Scientist: The target is a GH114 glycoside hydrolase TIM-barrel domain protein from Spirochaetales.

Target sequence: MNYDLLIIDLFSNASTSLSQSDVSSLKTKQNGGTRLVIAYMSIGEAENYRFYWKQDWKTGSPSWLREENPEWPGNYAVRYWHPDWKKIIYGNSDAYLDRILAAGFDGVYLDKIDVFEYFEK

Starting minibinder: LTLMKEFITEIVAQVRRVAAERRAAEGPGAPPLFVPLSPALNDDLRALQRELAREGRRHGVKVGELEQDPDNPGVYRARIDPPDPNVPPPRPQ

This is the structural model for those sequences.
């Protein structure tokens, strides 16, 4: 259809990410015009189905991984100021933001910002 | 909010660097890089639409009503205005 902007996940499934060609195809409307395609990224909660998740992780191990969100099983609050979490999110070619940008997305929606209320209030 | 603001600032700085690289490679027609932020306490689509609209205004783009794709529940979509001069008039203002 002729929608001009999409917000989608970088991953089509738990283990499968959209390629650069997949993102490019989403940017092309059927009428030949262009579309903005924005990727979702949680920065305040770790999600246990993401590429970065280690199977031995649990609350407190690593220390920056905190309580599971009772309303969203599989989502865990994180100490987002911790350098190990920042390294997962940005600043190197394996990081989430870097993967989003390398895939050619037109932006990134930063979610779970309200977790600051858990740690900073 | 100070620690979260610092984190967001660092993320935005990387996005701005990449935006500059894309402009250098693609010229002035390169699309903007959006960084909408989630609404505070509520996952309401209206709150998300308001944040998208604010980010759009930073780039000279008016963002229309946000809706979930009925066929793909994890996908959200909207119309924007401008930049297509041939788009029918209900949205270009």
């Amino acid at each position: 259809m002729n929608y001009d902007l999409l917000i989608i996940d970088l991953f089509s499934n738990a283990s499968t990410s959209l390629s650069q060609s997949d993102v490019s195809s989403l940017k092309t409307k059927q009428n030949g015009g262009t579309r903005l395609v924005i990727a979702y990224m949680s920065i305040g909660e770790a999600e246990n189905y993401r590429f970065y998740w280690k199977q031995d992780w649990k609350t407190g191990s690593p220390s920056w991984l905190r309580e599971e969100n009772p309303e969203w099983p599989g989502n865990y609050a994180v100490r987002y100021w911790h350098p190990d979490w920042k390294k997962i999110i940005y600043g190197n070619s394996d990081a989430y933001l870097d993967r989003i940008l390398a895939a050619g997305f037109d932006g990134v929606y930063l979610d779970k910002i309200d977790v600051f209320e858990y740690f900073e209030k | 909010l100070t620690l979260m603001k610092e984190f967001i600032t660092e993320i935005v700085a990387q996005v701005r660097r990449v935006a500059a690289e894309r402009r250098a490679a693609e010229g002035p027609g390169a699309p903007p890089l959006f960084v909408p932020l989630s609404p505070a306490l509520n996952d309401d689509l209206r709150a998300l639409q308001r944040e998208l609209a604010r980010e759009g205004r930073r780039h000279g783009v008016k963002v229309g009503e946000l809706e979930q794709d009925p066929d793909n529940p994890g996908v959200y979509r909207a119309r924007i205005d401008p930049p297509d001069p041939n788009v029918p008039p209900p949205r270009p203002q």

All structures and outcomes here are model predictions, untested by experiment.

What happens with binder phenylalanine 7 to valine, isoleucine 8 to tyrosine and leucine 52 to valine?

Colleague: The design comes out level, so the parent stays. In the first helix, Val7 keeps only target Tyr80 and Tyr90 from the broad pocket the ring filled, while Tyr8 trades target Ile113 for Leu110. Val52, in the second helix, nearly loses target Ile7. Gains may be masking losses.

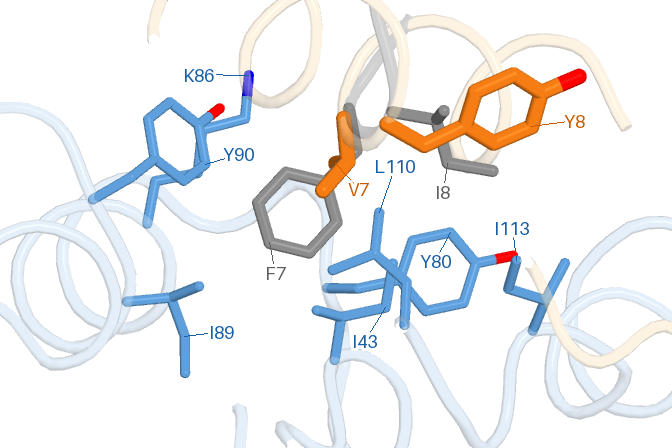
Phenylalanine 7 to valine and isoleucine 8 to tyrosine, with old side chains gray, new ones orange, and target residues including Tyr80, Tyr90 and Leu110 blue. These views use one predicted model apiece and draw its polar contacts as dashes; the text follows the consensus of the predictions, so the two can differ.

Scientist: And phenylalanine 7 to isoleucine, glutamate 67 to valine and arginine 79 to phenylalanine?

Colleague: There is no predicted change, and the parent stands. Binder Ile7 reaches only target Lys86 and Tyr90. On the second and third strands, Val67 and Phe79 give up hydrogen bonds to target Tyr3 and Asn2 but still lie against them, so nonpolar contact may compensate.

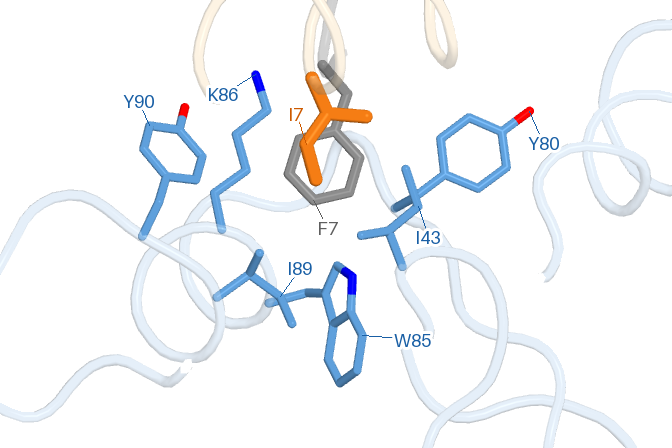
Phenylalanine 7 to isoleucine, near target Tyr80, Trp85, Lys86 and Tyr90.

Scientist: What about proline 36 to isoleucine, in the binder's first strand?

Colleague: It outperforms in silico and becomes the parent. Proline already touched target Tyr109 and paired with the Leu110 backbone. Isoleucine adds contact with target Ile38 and a backbone hydrogen bond to Val108. Proline has no amide hydrogen to donate, so the mutation probably completes the strand pairing.

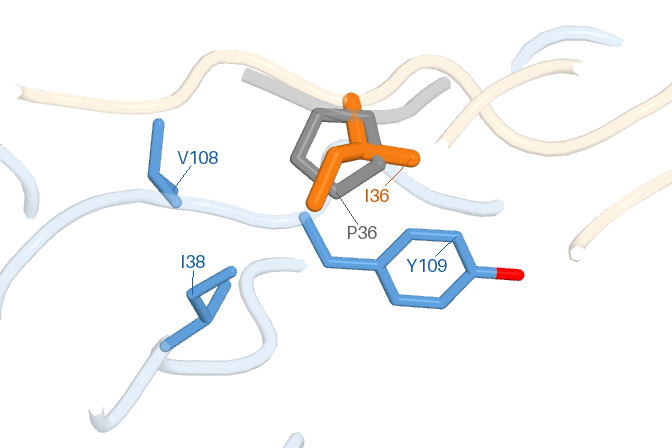
Proline 36 to isoleucine, beside target Ile38, Val108 and Tyr109.

Scientist: Glycine 74 to alanine, in a binder loop?

Colleague: The prediction is unchanged, so glycine stays. Both residues only graze the target around Ile7, which likely leaves a methyl group little to do.

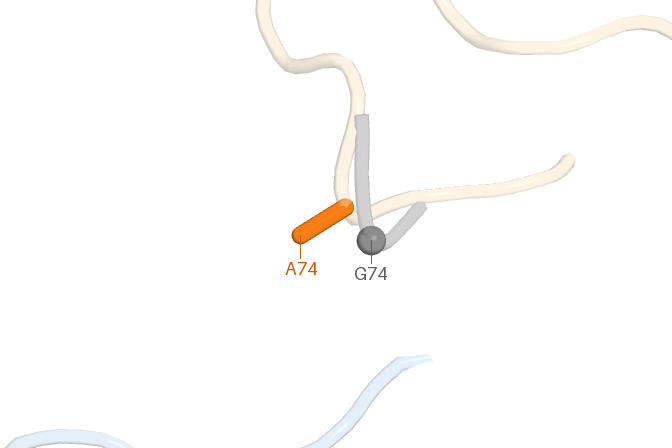
Glycine 74 to alanine, with no target residue close enough to draw.

Scientist: How does aspartate 84 to leucine fare, in the binder's tail?

Colleague: It ties with the parent in silico and is not kept. Aspartate only brushed target Thr34, whereas leucine rests against Thr34 and Leu36. Added contact at this edge apparently counts for little.

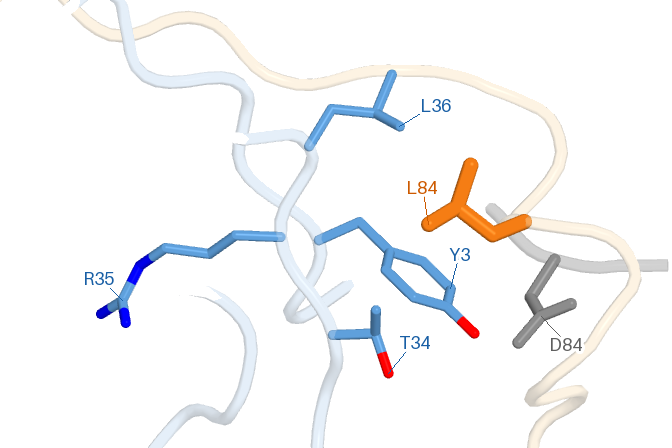
Aspartate 84 to leucine, near target Thr34 and Leu36.

Scientist: And proline 32 to valine, just before the binder's first strand?

Colleague: That is a predicted loss. Proline lay against target Leu36, while valine merely skims Asp106. The rigid ring may also help position the strand.

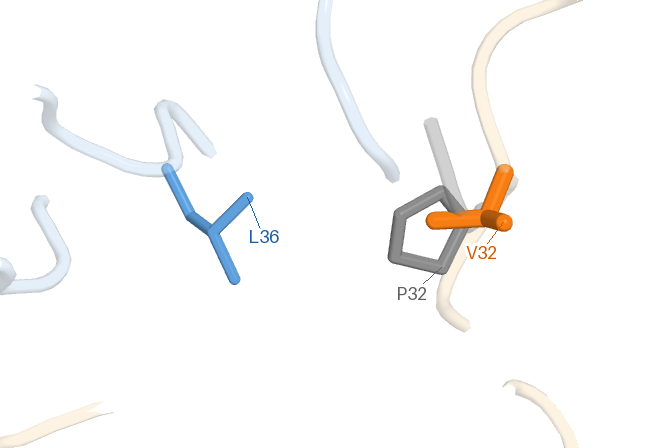
Proline 32 to valine, beside target Leu36.

Scientist: What of valine 15 to phenylalanine, phenylalanine 34 to glutamine and isoleucine 36 to threonine?

Colleague: The design falls far behind in the prediction. In the first helix, the bulkier Phe15 exchanges target Leu97 for Leu101, Gly107 and Val108. Binder Gln34 loses the ring's contacts with target Leu36 and Ile38, Thr36 touches only Leu110, and both lose their backbone hydrogen bonds. The disrupted strand pairing is a plausible cause, though no single mutation can be blamed.

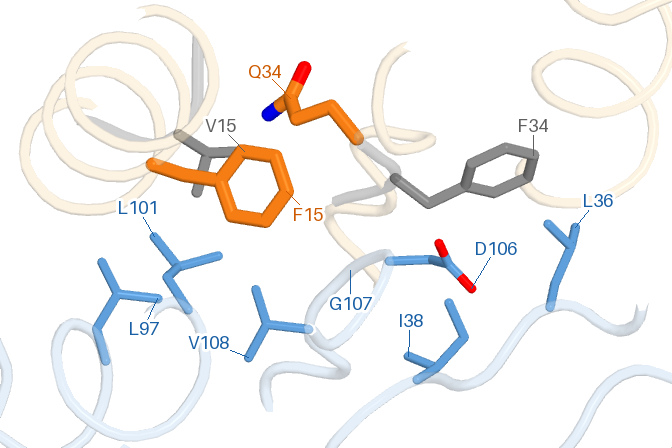
Valine 15 to phenylalanine and phenylalanine 34 to glutamine, amid target Leu36, Ile38, Leu101 and Val108.

Scientist: Isoleucine 36 to leucine, then?

Colleague: It underperforms in silico. Leucine retains the backbone bonds and the contact with target Tyr109, but misses Ile38. Shape seems to matter too, and isoleucine's branching near the backbone generally suits strands.

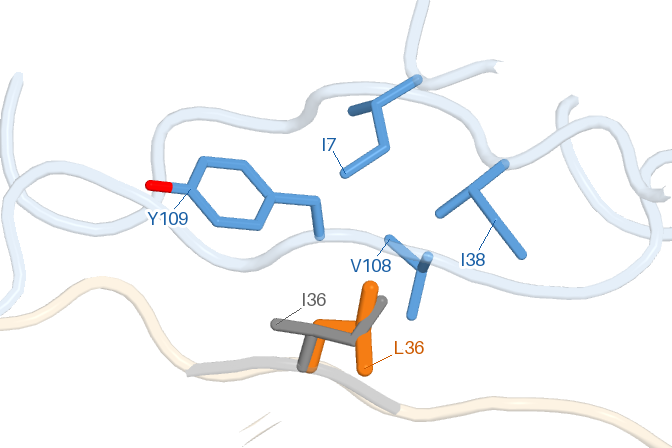
Isoleucine 36 to leucine, beside target Ile38, Val108 and Tyr109.

Scientist: Suppose we combine glutamine 14 to alanine, phenylalanine 34 to arginine and aspartate 84 to serine?

Colleague: The prediction is a draw, so the parent remains. In the first helix, Ala14 gives up hydrogen bonds to target Gly91 and Asp98 and touches Tyr90. Binder Arg34 loses target Ile38 but preserves the strand pairing and reaches Leu36, perhaps with its aliphatic stem. Binder Ser84 meets target Leu5. The binder also repositions, bringing its Leu45 against target Ile113 and Phe116, which may offset the losses.

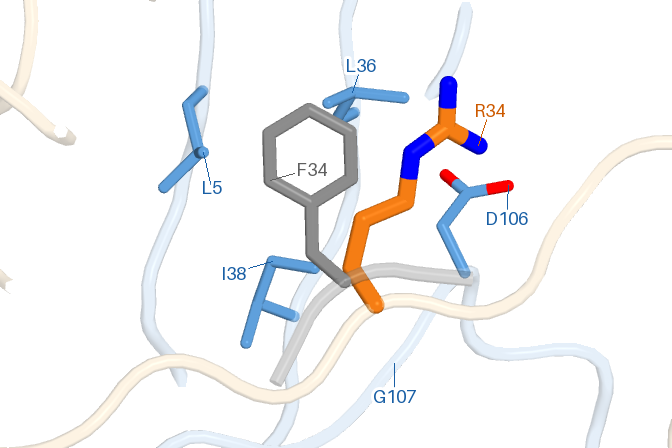
Phenylalanine 34 to arginine, near target Leu36, Ile38 and Asp106.

Scientist: Methionine 4 to isoleucine, in the binder's first helix?

Colleague: It is neutral in silico, and methionine stays. The shorter isoleucine loses target Ile43 and Ile113 but keeps Tyr80, Phe116 and the backbone bond to Glu120, which may be enough.

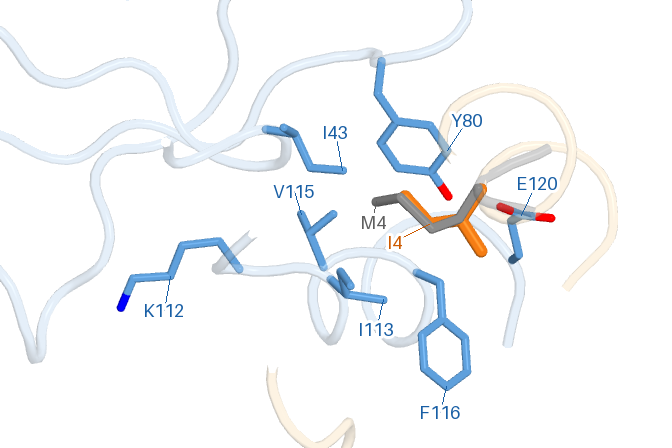
Methionine 4 to isoleucine, among target Ile43, Tyr80, Ile113 and Phe116.

Scientist: What about phenylalanine 34 to tyrosine, proline 85 to aspartate and proline 88 to leucine?

Colleague: This design comes out ahead in the prediction and becomes the parent, with all three mutations. Binder Tyr34 keeps the strand pairing and target Leu36, and trades Ile38 for Asp106, a border that may suit a ring with a polar tip. Tail positions 85 and 88 make no lasting target contact before or after. The binder settles differently, with its Leu45 on target Ile113 and its Leu66 on target Ile7. The credit cannot be divided among the mutations.

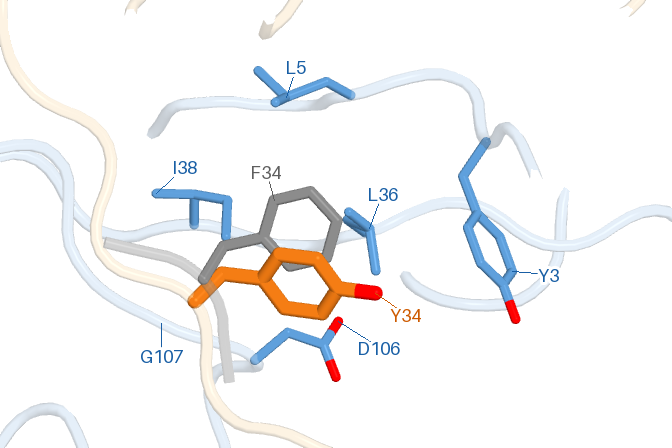
Phenylalanine 34 to tyrosine, near target Leu36, Ile38 and Asp106.

Scientist: And binder glutamine 14 to aspartate?

Colleague: Neither a predicted gain nor a loss, so glutamine stays. A hydrogen bond to target Asp98 gives way to a like-charge pairing. However, aspartate bonds to the target's Gly91 backbone, and binder Arg17 forms a salt bridge with Asp98, so the effects may cancel.

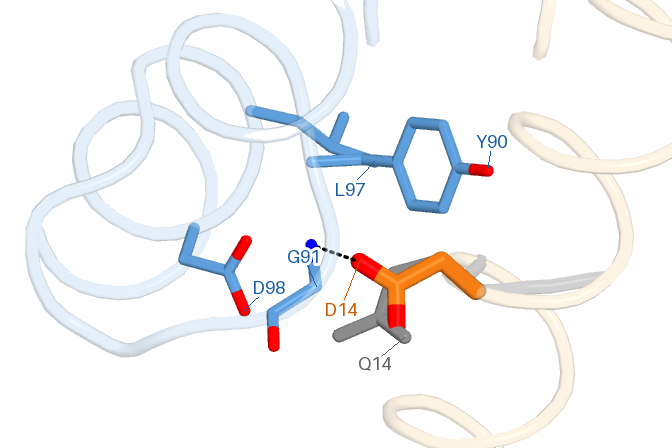
Glutamine 14 to aspartate, near target Tyr90, Gly91, Leu97 and Asp98.

Scientist: Aspartate 84 to isoleucine, in the binder's tail?

Colleague: It comes out behind in the prediction. Neither residue holds a target contact now, and the binder shifts position. The contacts don't explain the loss.

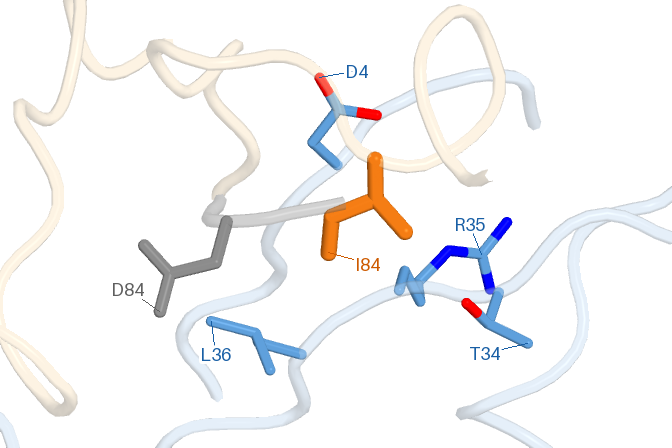
Aspartate 84 to isoleucine, with the old binder overlaid on the new pose, near target Thr34 and Leu36.

Scientist: Arginine 91 to proline, further along the tail?

Colleague: The result is a predicted loss. The binder moves, but neither residue engages the target, so any effect is presumably indirect.

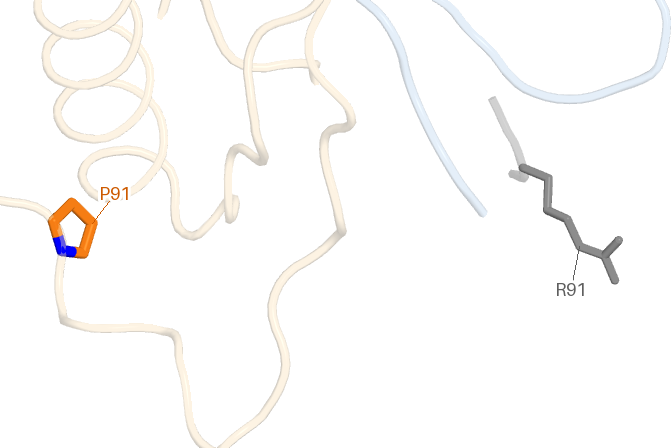
Arginine 91 to proline, with the old binder overlaid on the new pose and no target residue close enough to draw.

Scientist: How about leucine 66 to isoleucine, in the binder's second strand?

Colleague: This one underperforms in silico. Both side chains touch target Ile7 and Tyr109, so the contacts give no clear reason, though leucine's shape may fit better.

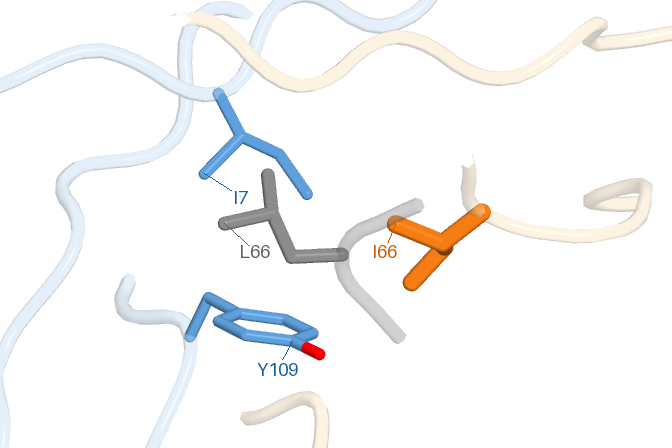
Leucine 66 to isoleucine, with the old binder overlaid on the new pose, beside target Ile7 and Tyr109.

Scientist: And threonine 2 to alanine, tyrosine 34 to isoleucine and alanine 40 to aspartate?

Colleague: Together they bring a large predicted loss. At the start of the binder's first helix, Ala2 and its neighbor Leu3 lose their backbone bonds to target Glu120. Binder Ile34 keeps the strand pairing but no longer leans on target Asp106. Loop position 40, previously out of contact, now puts a negative charge near target Asp114. The binder also shifts, and any of these changes could contribute.

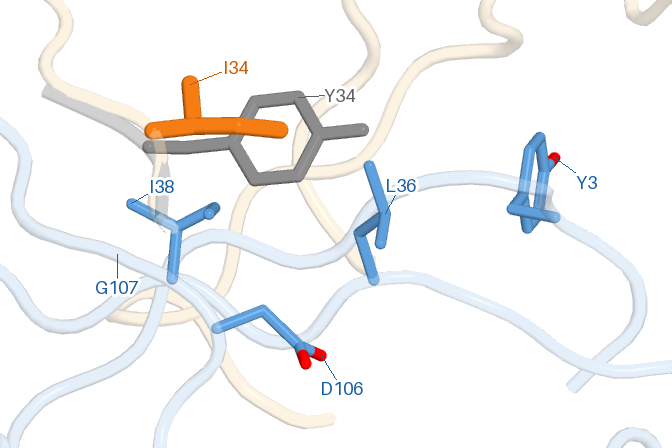
Tyrosine 34 to isoleucine, near target Leu36, Ile38 and Asp106.

Scientist: Which design is best overall?

Colleague: The one carrying proline 36 to isoleucine, phenylalanine 34 to tyrosine, proline 85 to aspartate and proline 88 to leucine. It far outperforms the start in silico, with a confidently predicted interface.

Its sequence: LTLMKEFITEIVAQVRRVAAERRAAEGPGAPPLYVILSPALNDDLRALQRELAREGRRHGVKVGELEQDPDNPGVYRARIDPPDDNVLPPRPQ

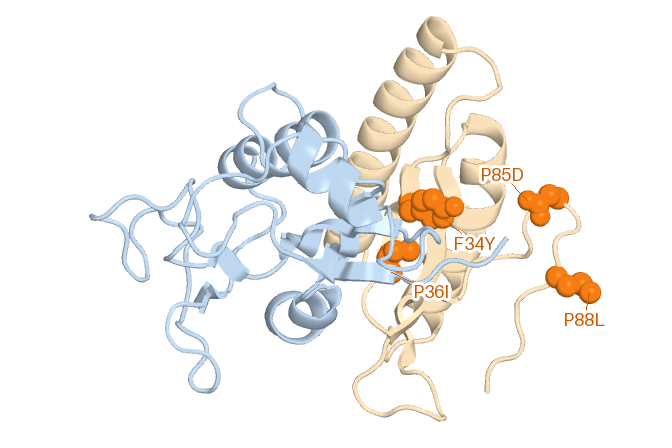
The final complex, with the target pale blue, the binder pale orange and side chains that differ from the start as orange spheres.

Scientist: So what does this target want from a binder?

Colleague: The predictions favor a strand at binder positions 34 to 38 that pairs with the backbone of target Asp106, Val108 and Leu110. Isoleucine is preferred at 36, and the best design has tyrosine at 34, with Pro32 leading in and Leu66 against target Ile7 and Tyr109.

Alongside, the binder's first helix offers backbone hydrogen bonds to target Glu120 and a nonpolar face, at positions 4, 7, 11, 15 and 18, that runs from target Tyr80 and Ile43 to Leu97 and Leu101. Binder Glu10 pairs with target Lys86, and positions 4, 7 and 14 tolerate some variation.

The predictions argue against proline or leucine at binder position 36, valine at 32, isoleucine at 66 or 84, and proline at 91. They also disfavor combinations that break the strand pairing, or that loosen the hold on target Glu120 while placing an acid near Asp114.